# Exploring an antibody interface with a DUF5405 protein

The target is a DUF5405 domain-containing protein from Bastillevirinae.

Target sequence: MNIQLNENYKLTSDQHNVILNRKNKKKEDNPNTEDTYSAIAFYPNLEQACNGLIDKEIRLSEATSIEQLVNDMTKLKDEIVVAIKESGGK

Starting antibody Fv, numbered sequentially along each chain: VH: QVQLVESGAEVKKPGSSVKVSCKASGGDFYNFAISWVRQAPGQGPEWMGGIRLMDGETKYAPKFQGRVTITADDFAGTVYMELSSLRSEDTAMYYCAKALFDFYFDDPDVWGKGTTVTVSS VL: QSVLTQPPSVSAAPGQKVTISCSGSSSNIEDGYVSWYQQLPGTAPKLLIYDDDKRLSGIPDRFSGSKSGTSATLGITGLQTGDEADYYCGTDDSSLDLPGVFGGGTKLTVL

Here is the predicted structure of the unmutated complex.
């Protein structure tokens, strides 16, 4: 499995897990390098991985109001749904 | 929200051991990376070690290797830290903390309230 | 003694700006990711900033982080009396093989 959810996140899998990956920050002015990702969480299934991403993004959000936070999470949820549909998954 | 609660304060004699528990509630326990961090009076925090709950992998700071053991009980939702061969220099506040990103020990985000371990004759 | 060096104290008046420095090395601040913590008396540290310059949810935009080379800086504008606390920088260190090293702390006094 290799599903790009949005600019910053993708899902991969191994024999037992759905793996949530986050894009690494580029440390230097080296714009020609390919983006790299690091595993940040492991889940037994796709549903738990998606719920887990939403919970993490709530914690990481720089939103300054509840209204902005809800907007941001709604957009994230829509991105996840679109990405899953395009991959042919459930 | 994730909450962490350490066991109560302890007074110990030099040469003994202490075992502190950290009960987690909320969140997805098996994905947590839990660290133990101590803070002596007037000092900065000091990372001691941690456990990645998904696979049980542990890491220890070299300073504590051989004296510290970190374990977990998945059913109780609890992580334990045992520190042996106690000395007066081990007198500190001990915290458990959940990393911001579950797979790595970096950036402790959710901290317990801490528990005091006092080592005195 | 920490591999991350912070000034012992800083002070400023309400409404002003203060910066808190954190000096390290290539094996920690430069190559790693810097975090900043606030510790009010009698409480656990609170994570404010991660990945050098990103605020966690609920942290006011008066708090900012930056990094240049082996040095990192926490900036606090519009100082309030409630900002009086100890502040710590943190990062990983590849040379020591530690996922967390912390500075010795800086006491902020708002006069």
């Amino acid at each position: 499995m290799n599903i790009q959810l949005n600019e910053n996140y993708k899902l991969t899998s191994d024999q037992h897990n759905v793996i949530l990956n986050r894009k690494n920050k580029k440390k230097e002015d080296n714009p020609n390098t390919e983006d790299t990702y690091s595993a940040i969480a492991f889940y037994p299934n796709l549903e738990q991985a998606c719920n887990g991403l939403i919970d993490k993004e709530i914690r990481l959000s720089e939103a300054t109001s509840i209204e902005q936070l809800v907007n941001d999470m709604t957009k994230l949820k829509d991105e996840i749904v679109v990405a899953i549909k395009e991959s042919g998954g459930k | 929200q994730v909450q962490l609660v350490e066991s109560g304060a302890e007074v110990k004699k030099p040469g003994s051991s202490v075992k502190v528990s950290c009960k987690a509630s909320g969140g997805d326990f098996y994905n947590f990376a839990i660290s133990w961090v101590r803070q002596a009076p007037g000092q900065g925090p000091e990372w001691m070690g941690g456990i990645r709950l998904m696979d049980g992998e542990t890491k220890y700071a070299p300073k504590f290797q051989g004296r510290v053991t970190i374990t977990a009980d998945d059913f109780a939702g609890t992580v334990y830290m045992e520190l042996s061969s106690l000395r007066s220099e081990d007198t500190a506040m001990y915290y458990c903390a959940k990393a911001l990103f579950d797979f790595y020990f970096d950036d402790p985000d959710v901290w317990g309230k801490g528990t005091t371990v006092t080592v005195s004759s | 003694q920490s591999v991350l060096t912070q000034p012992p104290s800083v002070s400023a008046a309400p409404g002003q700006k203060v910066t808190i420095s954190c000096s390290g090395s290539s094996s920690n601040i430069e190559d790693g990711y810097v975090s900043w913590y606030q510790q009010l008396p009698g409480t656990a540290p609170k994570l404010l900033i991660y990945d050098d310059d990103k605020r966690l949810s609920g942290i006011p935009d008066r708090f900012s982080g930056s990094k240049s080379g082996t040095s990192a800086t926490l900036g606090i504008t519009g100082l309030q009396t409630g900002d009086e606390a100890d502040y710590y920088c943190g990062t990983d260190d590849s040379s020591l093989d530690l996922p967390g090293v912390f500075g010795g702390g800086t006491k902020l006094t708002v006069l």

All structures and binding changes here come from computer prediction, not laboratory measurement.

## Step 1: Heavy-chain position 31

The modeled complex suggests that heavy-chain Asn31→Thr loosens binding relative to the starting design. Asn31, in CDR-H1, hydrogen-bonds to the backbone of target Phe42, while the variant cannot be placed reliably. Threonine's shorter, branched side chain may not reach that backbone, so Asn31 stays.

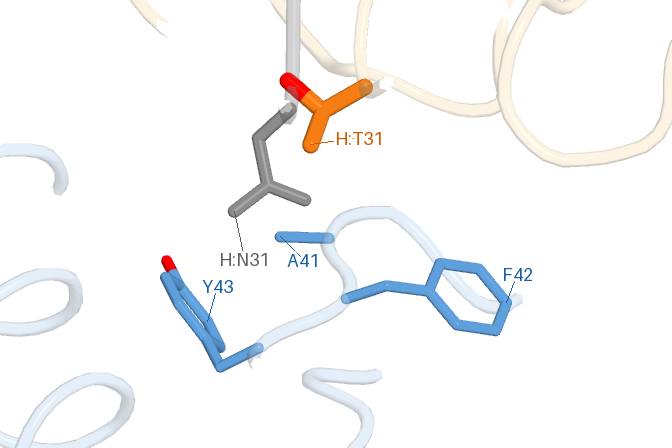
Heavy-chain Asn31→Thr beside target Ala41, Phe42 and Tyr43, with the old side chain gray, the new one orange and the target blue. Throughout, dashed lines are the polar contacts of just the one model drawn; the text follows the consensus of the predictions, so the two can differ.

## Step 2: Heavy-chain 102, light-chain 50 and 57

The heavy-chain Asp102→Ser/light-chain Tyr50→Trp/Ser57→Ile variant is predicted to bind less avidly than the working design, still the starting antibody. Asp102 forms a salt bridge with target Lys56, Tyr50 hydrogen-bonds to the backbone of target Leu60, and the Ser57 side chain to that of target Ile58. Removing the charge and both hydroxyls may explain the uncertain pose, though no single substitution can be blamed. All three are dropped.

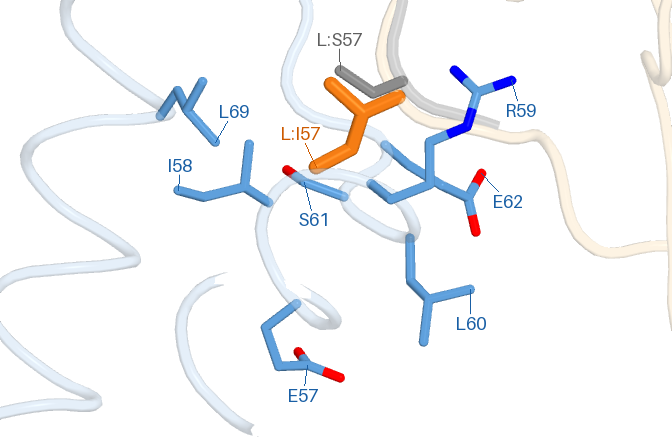
Light-chain Ser57→Ile, laid onto the earlier pose, beside target residues Glu57 through Glu62 and Leu69.

## Step 3: Heavy-chain 30, light-chain 50

With heavy-chain Tyr30→Phe/light-chain Tyr50→Asn, the binder is predicted to underperform the working design, which stays unchanged. Tyr30 only grazes target Phe42, Pro44 and Gln48, whereas framework residue Tyr50 both hydrogen-bonds to and rests against target Leu60. Disturbing those Leu60 contacts is the likelier cost, but the variant has no dependable pose to confirm it.

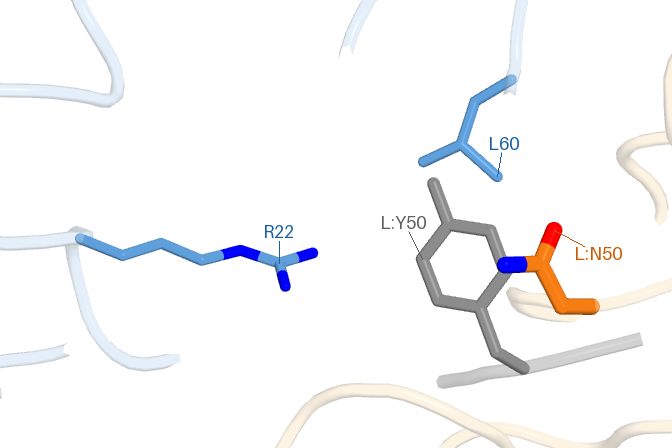
Light-chain Tyr50→Asn near target Arg22 and Leu60.

## Step 4: Light-chain position 50

Light-chain Tyr50→Phe alone weakens predicted binding and is discarded. Phenylalanine keeps the ring and lacks only the hydroxyl, yet the complex no longer settles into a clear arrangement. This suggests that the hydrogen bond to the backbone of target Leu60 matters, consistent with the earlier tryptophan and asparagine variants.

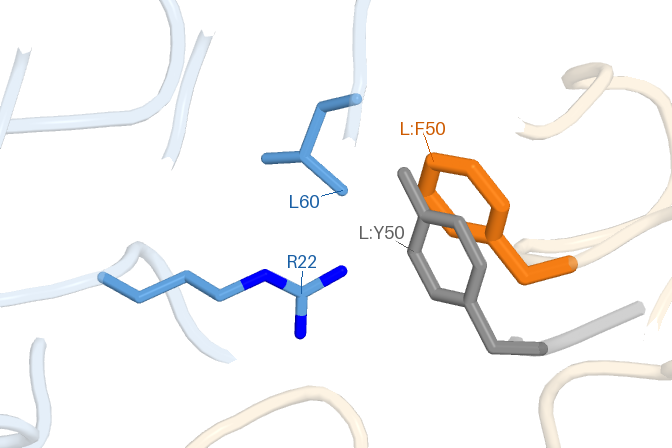
Light-chain Tyr50→Phe near target Arg22 and Leu60.

## Step 5: Heavy-chain position 102

The heavy-chain Asp102→Val variant is expected to bind less avidly than the working design. Asp102, in CDR-H3, pairs backbone to backbone with target Ile40, lies against Ala41 and forms the Lys56 salt bridge. Valine leaves the pose unresolved, plausibly because, like serine, it offers that lysine no negative charge. Asp102 remains.

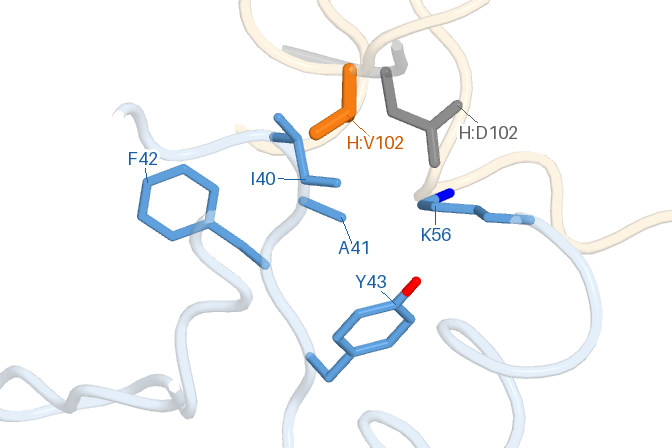
Heavy-chain Asp102→Val, laid onto the earlier pose, beside target Ile40 through Tyr43 and Lys56.

## Step 6: Light-chain 50 and 54

The binder with light-chain Tyr50→Phe/Lys54→Tyr falls short of the working design in the prediction. Lys54 sits near target Lys25, so removing its positive charge could ease repulsion. Any such relief fails to offset Tyr50→Phe, already unfavorable alone, and the placement remains uncertain. Neither substitution is kept.

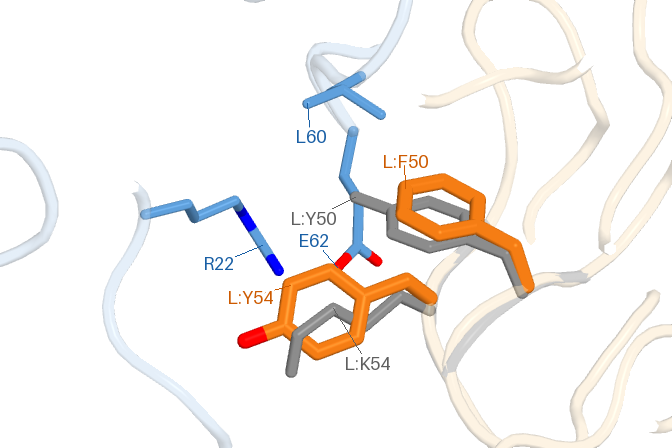
Light-chain Tyr50→Phe/Lys54→Tyr, laid onto the earlier pose, near target Arg22, Leu60 and Glu62.

## Step 7: Light-chain position 51

The modeled complex suggests that light-chain Asp51→Glu tightens binding, and the substitution enters the working design. This CDR-L2 position keeps its salt bridge with target Arg22, although its backbone hydrogen bond to target Lys25 disappears. Glutamate's extra methylene may let the charges meet more comfortably, but the contacts alone do not explain the gain.

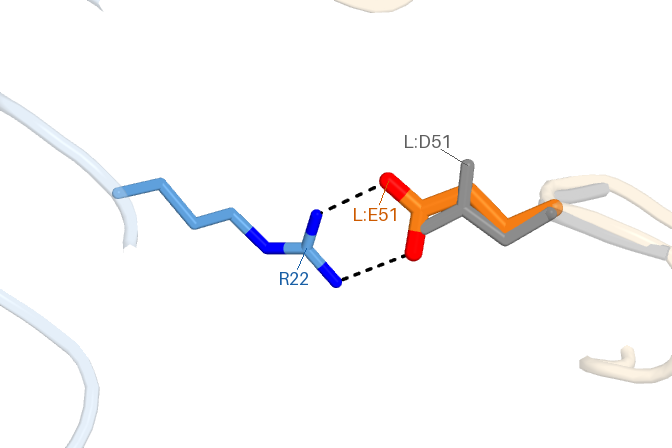
Light-chain Asp51→Glu beside target Arg22.

## Step 8: Heavy-chain 103, light-chain 33

The heavy-chain Phe103→Ile/light-chain Tyr33→Ile variant is predicted to bind more avidly than the working design, and both substitutions carry forward. Ile103 covers the same target residues as phenylalanine: Ala39, Ile40 and Phe42. Ile33 gives up the tyrosine's hydrogen bond and packing with target Lys25, while light-chain Asp61 newly touches target Thr64.

Isoleucine is hydrophobic and favors extended backbones, which may suit position 103 as it runs alongside a target strand. Still, the credit belongs to the pair.

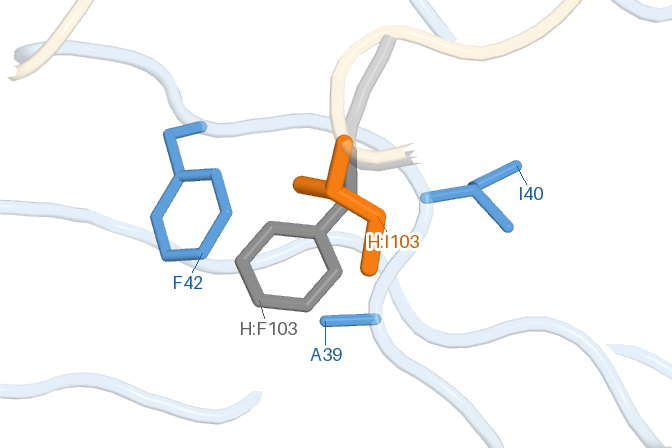
Heavy-chain Phe103→Ile against target Ala39, Ile40 and Phe42.

## Step 9: Light-chain 54 and 56

With light-chain Lys54→Glu/Leu56→Phe, the binder is predicted to do far worse than the working design, and the pair is set aside. Lys54 now lies near target Arg22, so reversing its charge looks reasonable. Leu56, however, nestles against target Arg59 and Leu60, where a rigid ring may not fit. Glu54 would also add to an already acidic loop. With no credible pose, these possibilities cannot be separated.

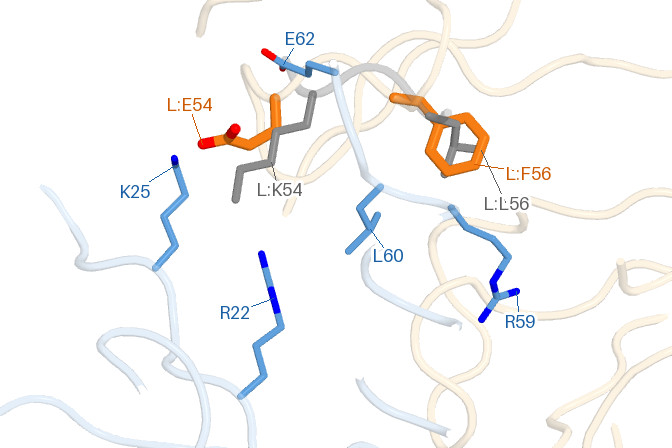
Light-chain Lys54→Glu/Leu56→Phe near target Arg22, Lys25, Arg59, Leu60 and Glu62.

## Step 10: Heavy-chain 31 and 54, light-chain 55

Heavy-chain Asn31→Ile/Met54→Glu/light-chain Arg55→Val sharply loosens modeled binding and is not adopted. Asn31 only brushes the target at this stage, but Met54 lies against target Phe42, and Arg55 holds target Glu62 through packing, a salt bridge and a backbone hydrogen bond. Putting a charge beside an aromatic ring and deleting an ion pair could each contribute to the loss of a defined pose.

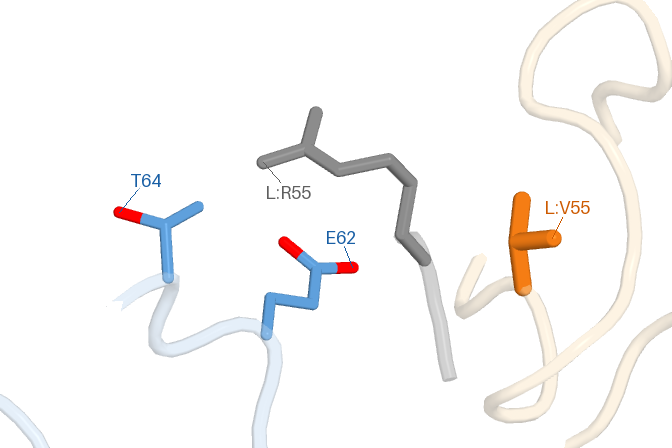
Light-chain Arg55→Val near target Glu62 and Thr64.

## Step 11: Light-chain position 57

The light-chain Ser57→Phe variant is expected to bind more avidly and becomes the working design. Serine's hydrogen bond to target Ile58 goes, as does the contact between light-chain Asp61 and target Thr64. The backbone hydrogen bonds to target Arg59 and Ser61 survive, and packing extends from Arg59 to Ser61 and Leu69.

Reaching that hydrophobic helix residue probably repays the lost hydroxyl. Isoleucine appeared here in step 2, but its companion substitutions obscure its effect.

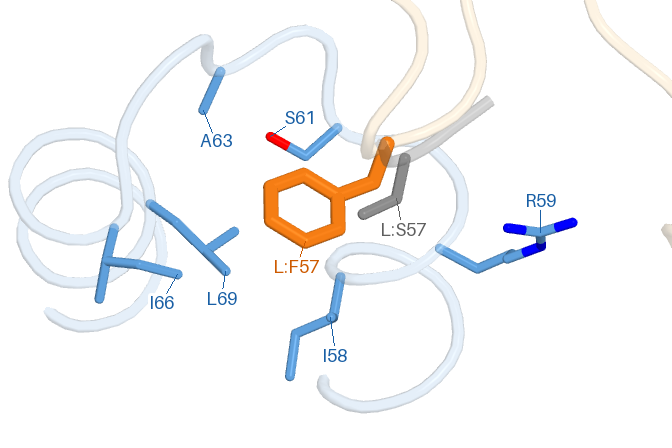
Light-chain Ser57→Phe among target Ile58, Arg59, Ser61, Ala63, Ile66 and Leu69.

## Step 12: Heavy-chain 31, 100 and 101

The binder with heavy-chain Asn31→Phe/Leu100→Thr/Phe101→Leu trails the working design by a wide predicted margin and is dropped. Asn31 had regained its hydrogen bond to target Phe42, which a phenylalanine side chain cannot make. Leu100 and Phe101 both cover target Leu60, with Phe101 also touching Arg22 and Ile40. Shrinking both may leave Leu60 poorly covered, although the variant's placement is too doubtful to tell.

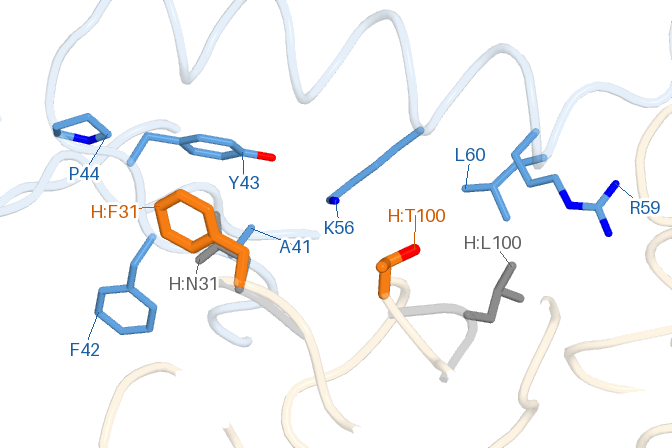
Heavy-chain Asn31→Phe/Leu100→Thr, laid onto the earlier pose, near target Ala41 through Pro44, Lys56, Arg59 and Leu60.

## Step 13: Heavy-chain 101 and 102

Heavy-chain Phe101→Met/Asp102→Asn is predicted to give much looser binding, so the working design stands. Methionine replaces the ring lying on target Arg22, Ile40 and Leu60, while asparagine keeps aspartate's shape without its charge. No reliable complex emerges. As with serine and valine, losing the salt bridge to target Lys56 is a plausible cause, though Met101 may contribute.

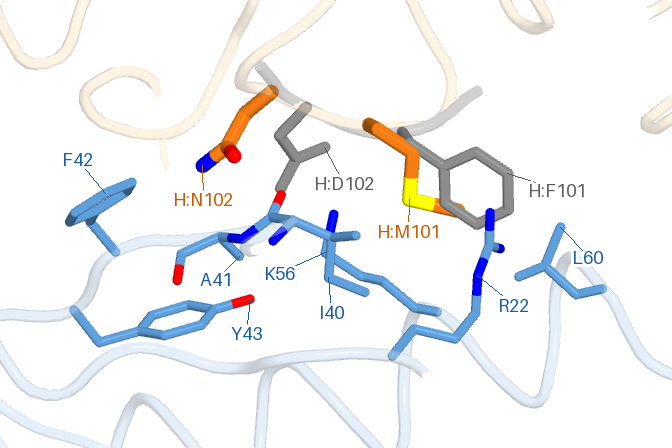
Heavy-chain Phe101→Met/Asp102→Asn near target Arg22, Ile40 through Tyr43, Lys56 and Leu60.

## Step 14: Heavy-chain 29, 99 and 103

The heavy-chain Phe29→Asp/Ala99→Ser/Ile103→Phe variant is predicted to bind far less avidly and is rejected. Position 103 loses its packing on target Ala39, Ile40 and Phe42, heavy-chain Tyr104 loses a hydrogen bond to the backbone of target Ala39, and Asp29 merely skims target Tyr43.

Phe103 packed there in the starting design, so its return is an incomplete explanation. Neither Phe29 nor Ala99 held a lasting target contact, but they may support the loops from within.

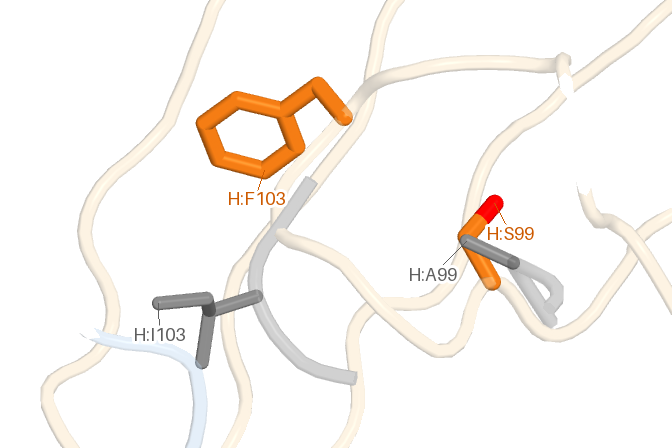
Heavy-chain Ala99→Ser/Ile103→Phe, with the old binder laid onto the new pose and no target residue close enough to draw.

## Step 15: Heavy-chain 54 and 104

With heavy-chain Met54→Ile/Tyr104→Met, the binder is predicted to outbind the working design and replaces it. Ile54 maintains the CDR-H2 contact with target Phe42. Met104 trades tyrosine's hydrogen bond to target Ala39 for packing against Ser38 and Ile40. A flexible nonpolar side chain may fit this strand better, though neither substitution is tested alone.

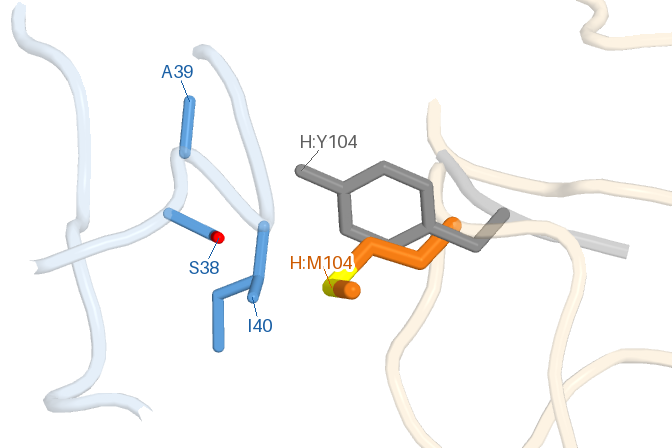
Heavy-chain Tyr104→Met beside target Ser38, Ala39 and Ile40.

## Step 16: Heavy-chain 28 and 100

The modeled complex suggests that heavy-chain Asp28→Asn/Leu100→Gln greatly weakens binding, and neither substitution is retained. Asp28 has only a glancing contact with target Tyr43. Leu100 sits against target Leu60 and makes a backbone hydrogen bond to Lys56. As in step 12, a polar replacement accompanies an indeterminate pose, hinting that position 100 needs a hydrophobic side chain.

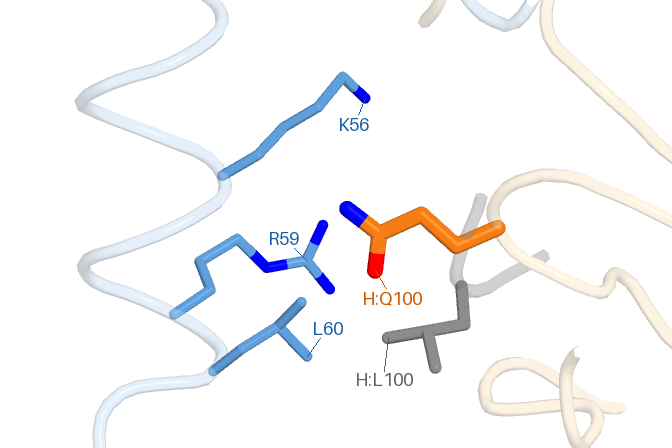
Heavy-chain Leu100→Gln near target Lys56, Arg59 and Leu60.

## Step 17: Heavy-chain 101, light-chain 32 and 98

The heavy-chain Phe101→Leu/light-chain Gly32→Pro/Leu98→Gly variant is expected to bind more avidly than the working design, and all three are kept. Leu101 still touches target Arg22 but lets go of Leu60. Unlike in step 12, Leu100 remains to cover that residue.

Light-chain positions 32 and 98 make no persistent target contact before or after. Light-chain Asp31, however, gains a hydrogen bond to the backbone of target Glu28, while approaching the like-charged Asp29. Proline may steady CDR-L1 in a useful shape, but its contribution is not isolated.

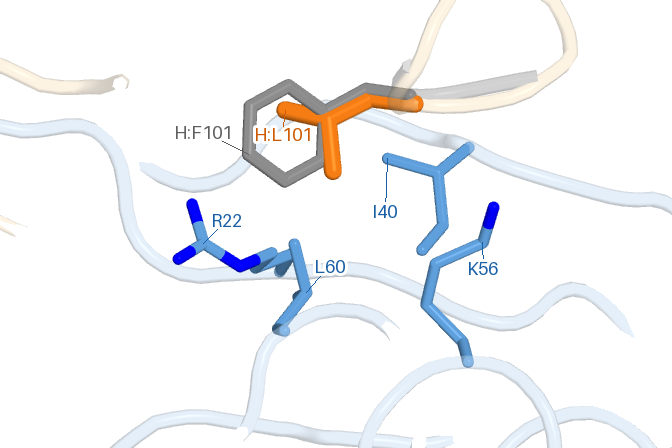
Heavy-chain Phe101→Leu near target Arg22, Ile40, Lys56 and Leu60.

## The resulting design

The best design overall comes from step 17, with a confidently modeled interface and far better predicted binding than the start. It carries heavy-chain Met54→Ile/Phe101→Leu/Phe103→Ile/Tyr104→Met and light-chain Gly32→Pro/Tyr33→Ile/Asp51→Glu/Ser57→Phe/Leu98→Gly.

Final sequence: VH: QVQLVESGAEVKKPGSSVKVSCKASGGDFYNFAISWVRQAPGQGPEWMGGIRLIDGETKYAPKFQGRVTITADDFAGTVYMELSSLRSEDTAMYYCAKALLDIMFDDPDVWGKGTTVTVSS VL: QSVLTQPPSVSAAPGQKVTISCSGSSSNIEDPIVSWYQQLPGTAPKLLIYEDDKRLFGIPDRFSGSKSGTSATLGITGLQTGDEADYYCGTDDSSLDGPGVFGGGTKLTVL

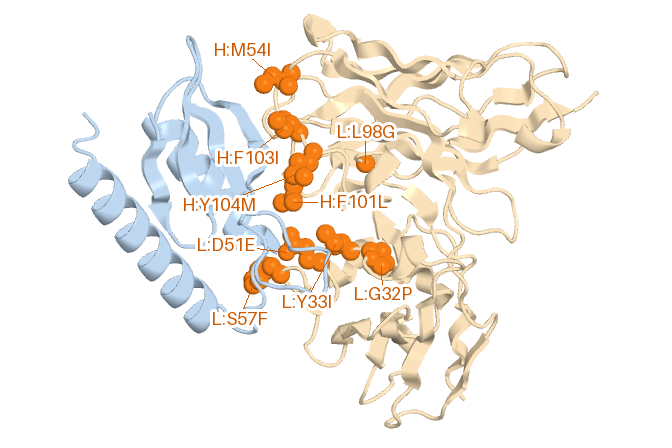
The final complex, with the target pale blue, the binder pale orange and side chains that differ from the start as orange spheres.

## What this target wants from a binder

Along the target strand from Ser38 to Phe42, the predictions favor backbone pairing surrounded by nonpolar side chains. Heavy-chain Ile103 pairs with target Ile40, flanked by heavy-chain Ile54 and Met104, while heavy-chain Asn31 supplies a hydrogen bond to the backbone of target Phe42.

Around target Leu60, they favor leucines at heavy-chain 100 and light-chain 56, plus light-chain Tyr50 with its hydroxyl intact. Light-chain Phe57 extends this patch to target Leu69 while preserving its backbone hydrogen bonds.

Complementary charges complete the modeled interface. Heavy-chain Asp102 and Asp109 meet target Lys56 and Arg59, and light-chain Glu51, Asp52 and Arg55 meet target Arg22, Lys25 and Glu62, respectively.

The clearest things to avoid are the substitutions that lower predicted binding on their own: phenylalanine at light-chain 50, valine at heavy-chain 102 and threonine at heavy-chain 31. Combined substitutions also caution, less directly, against other uncharged residues at heavy-chain 102, polar ones at heavy-chain 100, and assuming that a residue with no target contact is free to change.